A nanobody against a Bacteroidota acyltransferase

The site on this Bacteroidota acyltransferase posed a mixed chemical problem. Its strands presented tyrosine rings, which invite nonpolar packing, while the adjoining loops offered backbone groups and charges, which need well-placed polar partners. The binder, a nanobody, had to accommodate both.

Target sequence: MFVTRLKQIYCKLELLFLTYKISKIAILKGANIVFSRSTSILLKNGAQKENLVIEDNCKIHGRIILSNEGKIFFGKYTHIGPSTIIGALNRIYIGEYTTIAPNVRIMDNNNHPVNPVDRYKMSLSPHNAPYRQWYYSESASIYIGKNVWIGEYARICKGVTIGDNSIVAANSIVTRNVPSGCIVAGNPAKVVKEHIENIPQRIE

Starting nanobody: EVQLVESGGGLVQAGGSLRLFCAASGFTLRGAVIAWLRQAPGKRREWVALIWDGGRAFYADSVKDRFTISRDNAKNTVSLQMNSLKPEDTAIYFCARKDGAEYDLWGQGTQVTVSS

Residues are numbered sequentially along each chain, not by an antibody convention. All structures and outcomes here were computed, and no affinity was measured.

In the starting model, the nanobody's CDR2 laid W52 and F58 on the strands carrying target Y93 and Y143, while V33 in CDR1 rested on target T161. CDR3 met the target loops around G159 and N177, and framework D61 paired with target K71 and R91. Each design was built on the best one so far, the baseline, and compared with it.

Design 1. D99Y, in CDR3, was predicted to disfavor complex formation strongly. The aspartate had packed against target R176, with hydrogen bonds to that residue and the N177 backbone. Tyrosine gave no reliable binding geometry, so its contacts could not be read. A bulky ring may have been hard to fit against this polar loop.

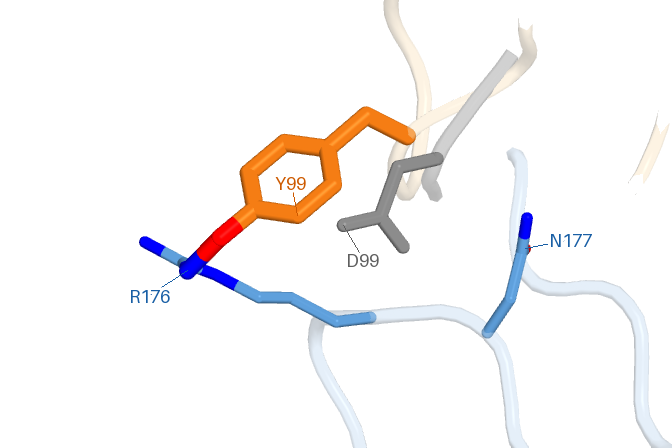
D99Y beside target R176 and N177, with the old side chain gray, the new one orange and target residues blue. Dashes in these pictures mark polar contacts in a single prediction; some don't hold up in repeat predictions, and the text doesn't count them.

Design 2. With F58L in CDR2 and G100T in CDR3, the binder underperformed the baseline in prediction. L58 still packed on target Y93 and Y143, and T100 kept its backbone hydrogen bond to N177 while adding contact with G159 and V160. However, binder D99 lost contacts with R176 and N177, and D61 lost its salt bridge to R91. The branched threonine may have nudged CDR3, although neither substitution was isolated.

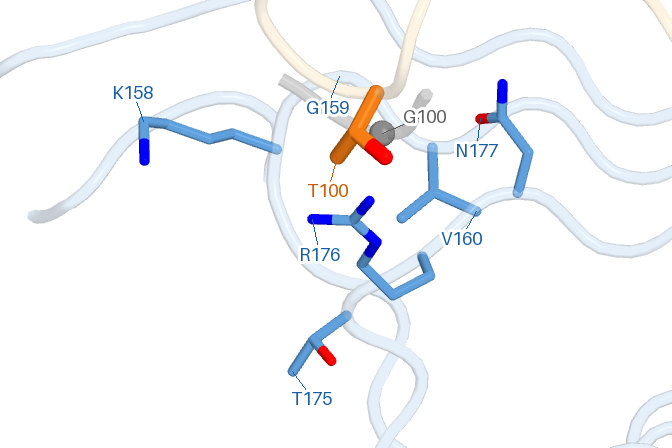
G100T among target K158, G159, V160, T175, R176 and N177.

Design 3. The modelled interaction between the target and the A101S/E102S variant suffered badly. In CDR3, A101 had packed against target K158, while E102 only grazed R176. The variant could not be placed with confidence. Losing a small nonpolar contact, or an acid near a basic surface, could each have mattered.

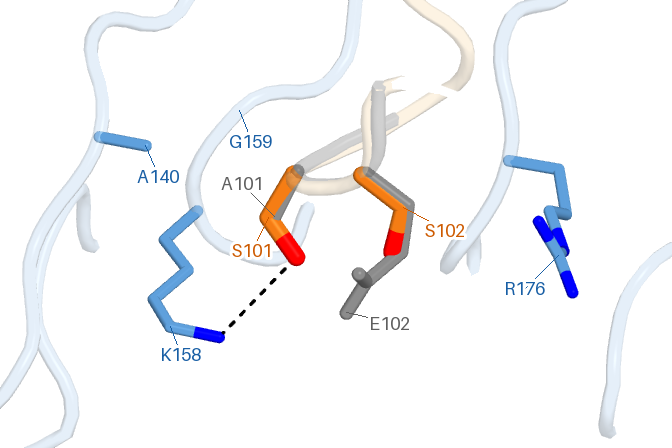
A101S and E102S with target A140, K158, G159 and R176.

Design 4. F58R with G100S was expected to weigh heavily against complex formation. F58 had lain on target Y93 and Y143, and the G100 backbone had bonded to N177. No dependable complex emerged. Arginine put a positive charge where a neutral ring had packed, which seemed a plausible cost, but the serine could also have contributed.

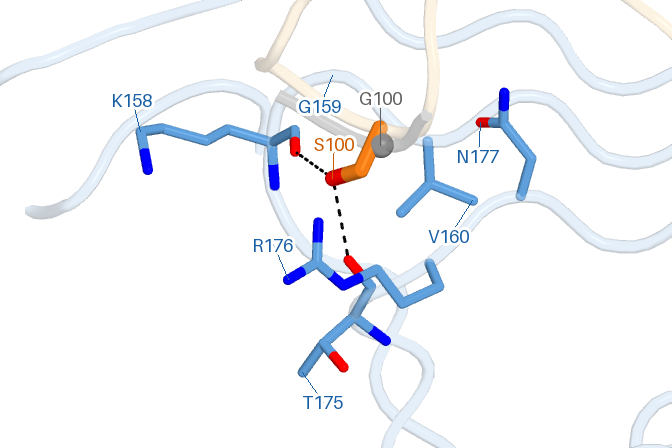
G100S with target K158, G159, V160, R176 and N177.

Design 5. When D99N was assessed, the binder fell short of the baseline in the calculation. Asparagine kept the packing on target R176 and the hydrogen bond to the N177 backbone, but the bond from its own backbone to R176 disappeared. Since the two side chains are nearly the same shape, the negative charge probably helped beside the arginine, even without a modelled salt bridge.

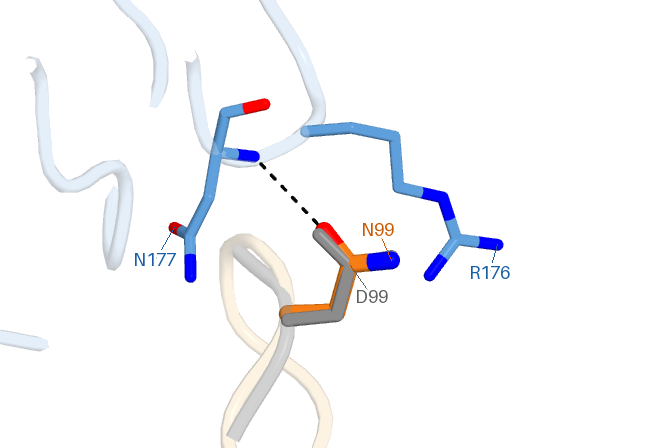
D99N next to target R176 and N177.

Design 6. The predicted interaction deteriorated sharply with V33I in CDR1 and K98I in CDR3. V33 had packed on target T161, while K98 hydrogen-bonded to the G159 backbone and, through its own backbone, to N177. Isoleucine has no counterpart to the lysine's amino group, and it added bulk at position 33. With no trustworthy arrangement to inspect, the two effects could not be separated.

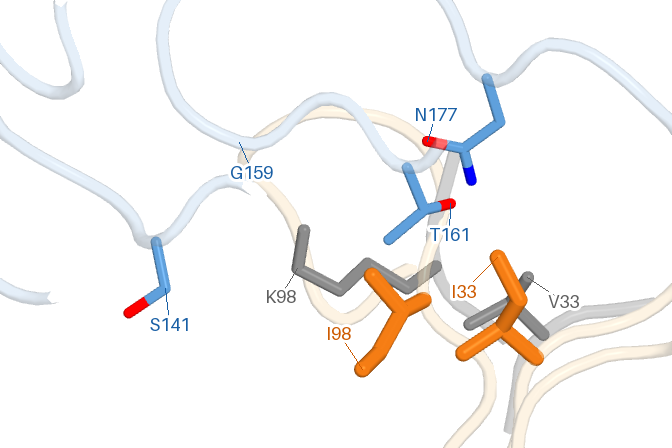
K98I and V33I with target S141, G159, T161 and N177.

Design 7. W52L with F58Y, both in CDR2, likely favored complex formation, and the pair was carried forward. W52 had spread over target Y143, I144, G145 and T161, whereas leucine kept only T161. Y58 retained the packing on Y93 and Y143. Around them, binder L50 reached Y143, D53 reached P179, and R56 traded its hydrogen bond to Y93 for a salt bridge with D164. Removing the large indole may have let CDR2 settle differently, though the tyrosine could share the credit.

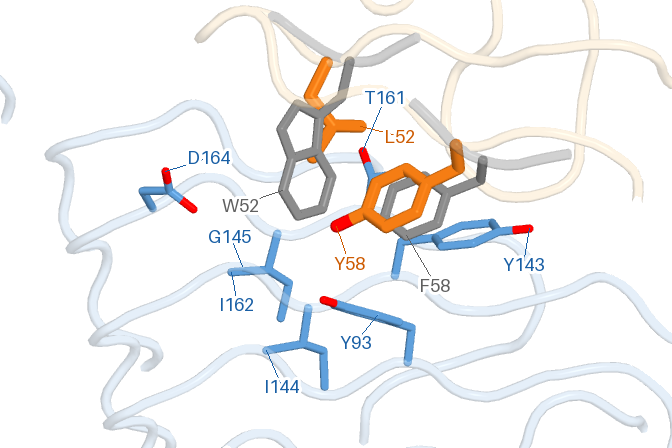
W52L and F58Y against target Y93, Y143, I144, G145, T161 and D164.

Design 8. Carrying K98N alone, the binder was computed to perform far below the baseline. The lysine's hydrogen bonds to target G159 and N177 gave way to a complex too uncertain to interpret. Asparagine can also donate hydrogen bonds, but it is short and neutral, suggesting that reach, charge or both mattered at this CDR3 position.

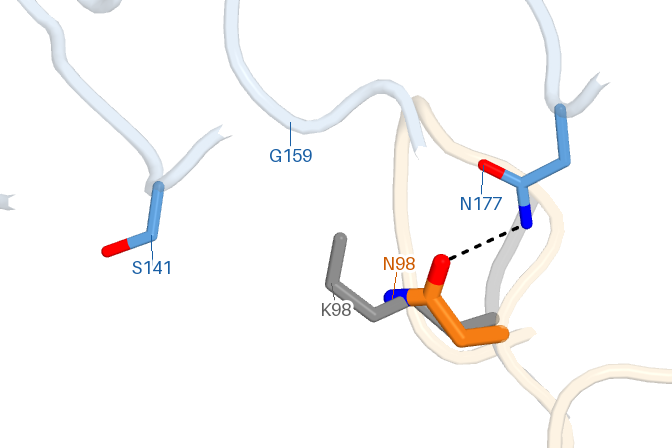
K98N with target S141, G159 and N177.

Design 9. For the G100Y/A101S variant, the modelled interaction suffered severely. These CDR3 residues had supplied a backbone hydrogen bond to target N177 and packing on K158, and the variant found no convincing placement. A ring in place of glycine may have crowded the target loops, although A101S had also been part of the unfavorable design 3.

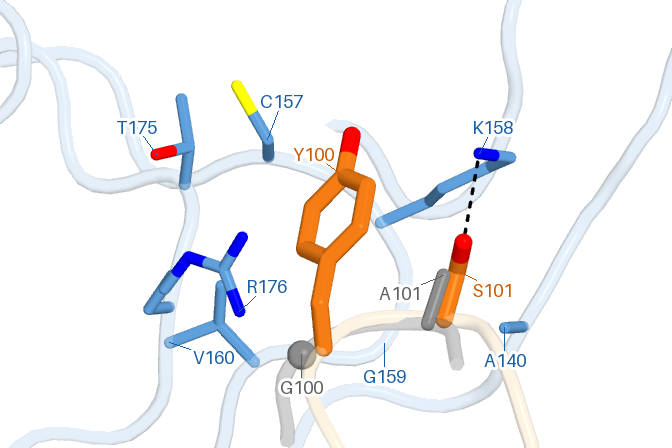
G100Y and A101S with target A140, K158, G159, V160 and R176.

Design 10. G100H with A101L likely disfavored complex formation, again by a wide margin. Both substitutions enlarged small residues that had sat against target N177 and K158, and the binding geometry became unreliable. This was consistent with limited room beneath CDR3, without showing which position was the tighter.

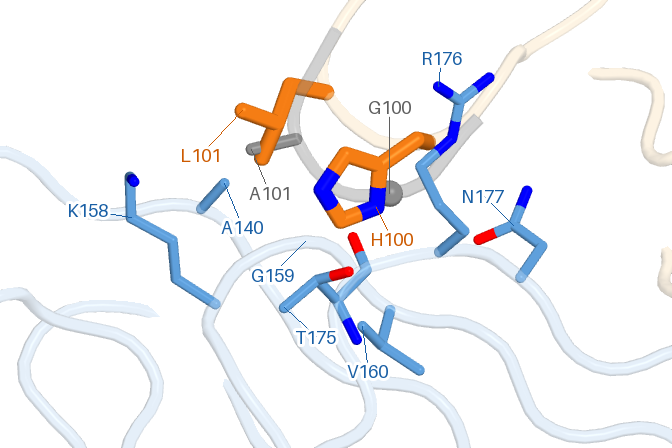
G100H and A101L with target K158, G159, V160, R176 and N177.

Design 11. With Y58V in CDR2, the binder was predicted to perform much like the baseline, which was retained. Valine kept contact with target Y143 but no longer reached Y93. Binder R56 moved onto Y93 and away from K146, and L52 picked up Y143, while D53 lost contacts with P179 and the S180 backbone. Neighbors apparently compensated, so a ring was not essential in this setting.

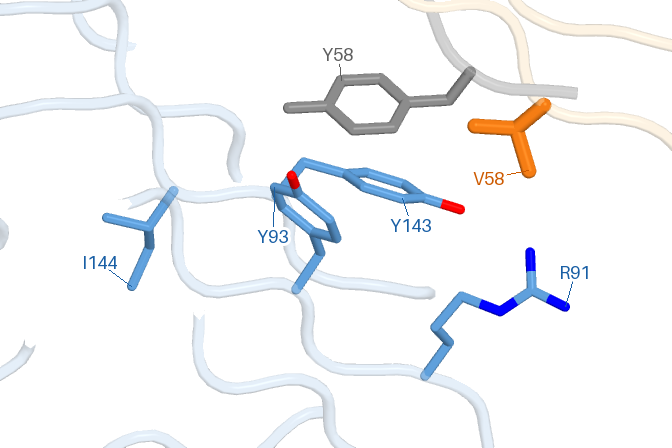
Y58V with target R91, Y93, Y143 and I144.

Design 12. The computed interaction benefited from R56S in CDR2, which joined the baseline. Arginine had formed a salt bridge with target D164, but it also pressed against the like-charged K146. Serine hydrogen-bonded to D164 without that repulsion, a plausible source of the gain. Binder W47 now packed on R91 and Y93, and Y58 bonded to the I144 backbone. The design improved despite losing the contacts of binder D53 with P179, D61 with R91, and D99's packing on R176.

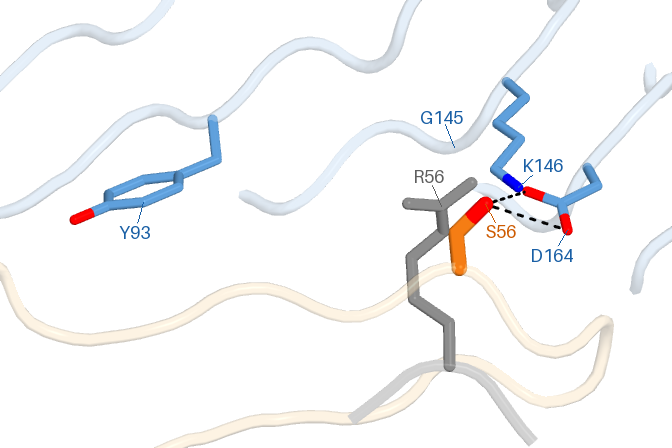
R56S with target Y93, G145, K146 and D164.

Design 13. L52E with G54T, both in CDR2, was predicted to hinder complex formation greatly. L52 had packed on target T161, and G54 had only brushed D164 and S180. No credible complex was obtained. A carboxylate at a packing position may have been costly to strip of water, and threonine may have strained a loop shaped around glycine.

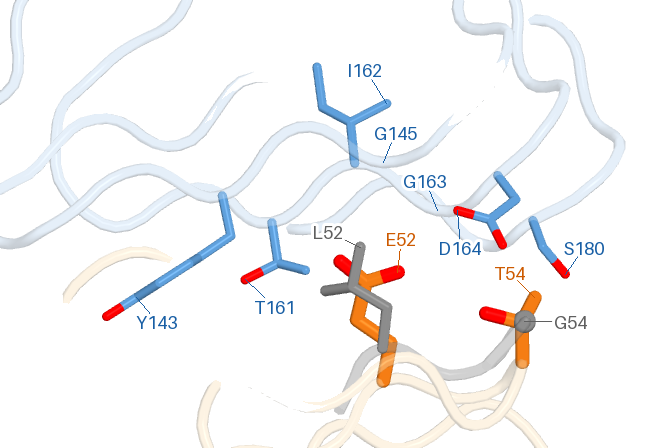
L52E and G54T with target Y143, T161, G163, D164 and S180.

Design 14. Given L52Y and K98N, the binder trailed the baseline badly in prediction, and its position on the target was unresolved. L52 had contacted target T161, while K98 by now packed on Y143 and T161 and bonded to the S141 backbone as well as N177. K98N had already been very unfavorable alone, so this design said little about tyrosine at position 52.

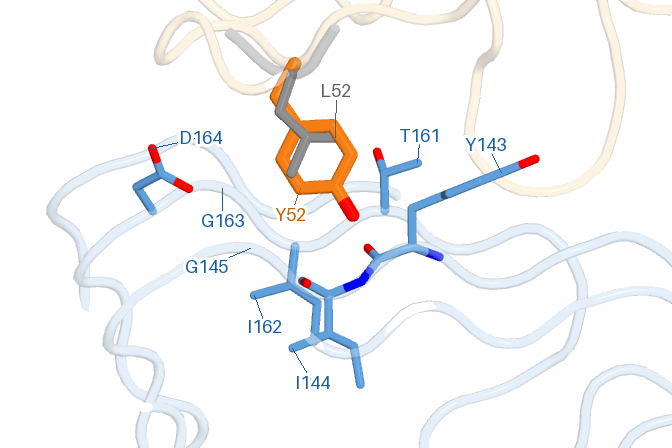
L52Y with target Y143, I144, G145, T161 and D164.

Design 15. The modelled interaction of the V33M/G54S variant was much poorer. In CDR1, methionine kept target T161 and extended to N177, while S54 in CDR2 gained a hydrogen bond to D164. Binder D61 also recovered its salt bridge to R91. K98, however, lost its packing on T161, perhaps displaced by the methionine. These mostly attractive changes did not explain so large a loss.

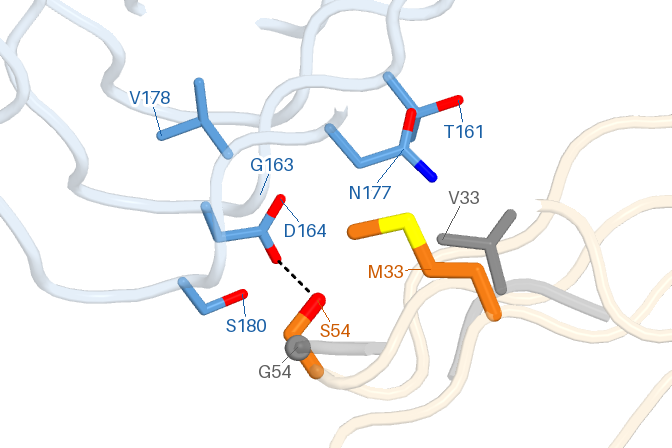
V33M and G54S with target T161, D164, N177 and S180.

Design 16. S56L in CDR2 with G100N in CDR3 likely worked strongly against complex formation. Leucine exchanged the hydrogen bond to target D164 for packing on G145 and K146. N100 packed on R176 and bonded to the N177 backbone, where glycine had bonded through its own backbone. Depriving D164 of a partner or shifting CDR3 could have been responsible.

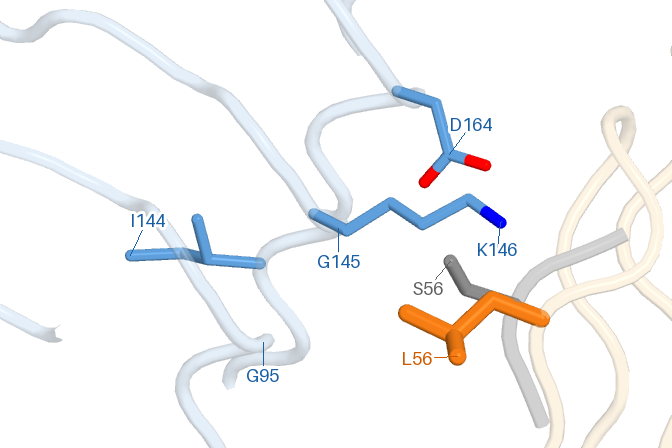
S56L with target G95, I144, G145, K146 and D164.

Design 17. With L50I in CDR2 and G100A in CDR3, the binder outperformed the baseline in prediction, and both were kept. I50 still packed on target Y143, and A100 preserved the backbone hydrogen bond to N177. The gains appeared in neighboring CDR2 residues: L52 reached Y143, D53 formed a backbone-to-backbone bond with D164, and S56 bonded to the K146 backbone. The two modest changes may have refined the fit, but their contributions were not separated.

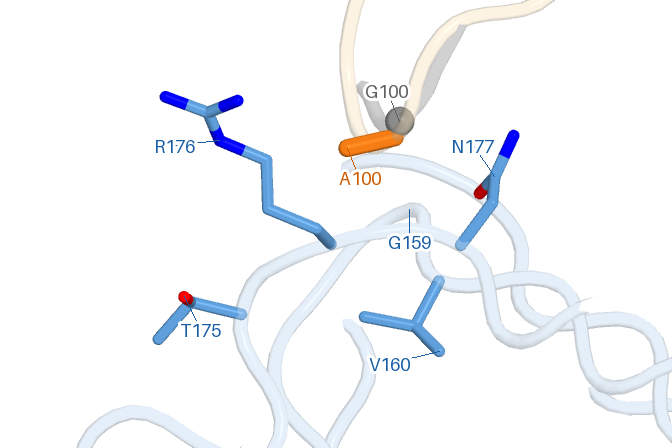
G100A with target G159, V160, T175, R176 and N177.

Design 17 was the best overall. It carried L50I, W52L, R56S, F58Y and G100A, and was predicted to be far better than the start, with a confidently modelled interface.

Final nanobody: EVQLVESGGGLVQAGGSLRLFCAASGFTLRGAVIAWLRQAPGKRREWVAIILDGGSAYYADSVKDRFTISRDNAKNTVSLQMNSLKPEDTAIYFCARKDAAEYDLWGQGTQVTVSS

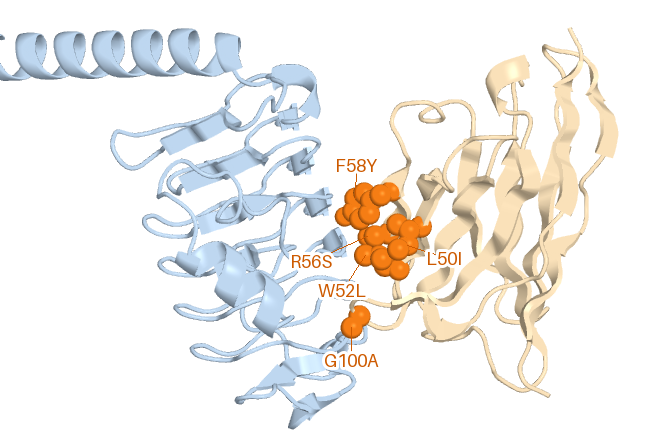
The final complex, with the target pale blue, the binder pale orange and the side chains that differ from the start as orange spheres.

The predictions favored covering the target's tyrosines with neutral packing residues. Binder W47, I50, L52 and Y58 gathered on target Y143, with W47 and Y58 also covering Y93, and V33 and L52 resting on T161. Y58 added hydrogen bonds to the G95 and I144 backbones, although valine had performed comparably in an earlier setting. Designs that introduced charge at position 52 or 58 fared badly, always alongside a second substitution.

At the polar edge, the models preferred a small hydrogen-bonding residue at binder position 56, able to engage target D164 without bringing positive charge up to K146. Binder D53 bonded to D164 and S180, and D61 paired with K71, though neither was varied.

In CDR3, the predictions favored keeping the long, positive K98, which packed on target Y143 and T161 and bonded to the S141 and G159 backbones. Aspartate was preferred to asparagine or tyrosine at position 99 in the starting design, although it was not a prominent contact in the final model. Position 100 appeared to suit glycine or alanine, with its backbone bonded to N177, and position 101 an alanine against K158. The changes to avoid, by these calculations, were shortening K98 and, on the weaker evidence of paired substitutions, enlarging V33, G54 or A101, or going beyond alanine at position 100.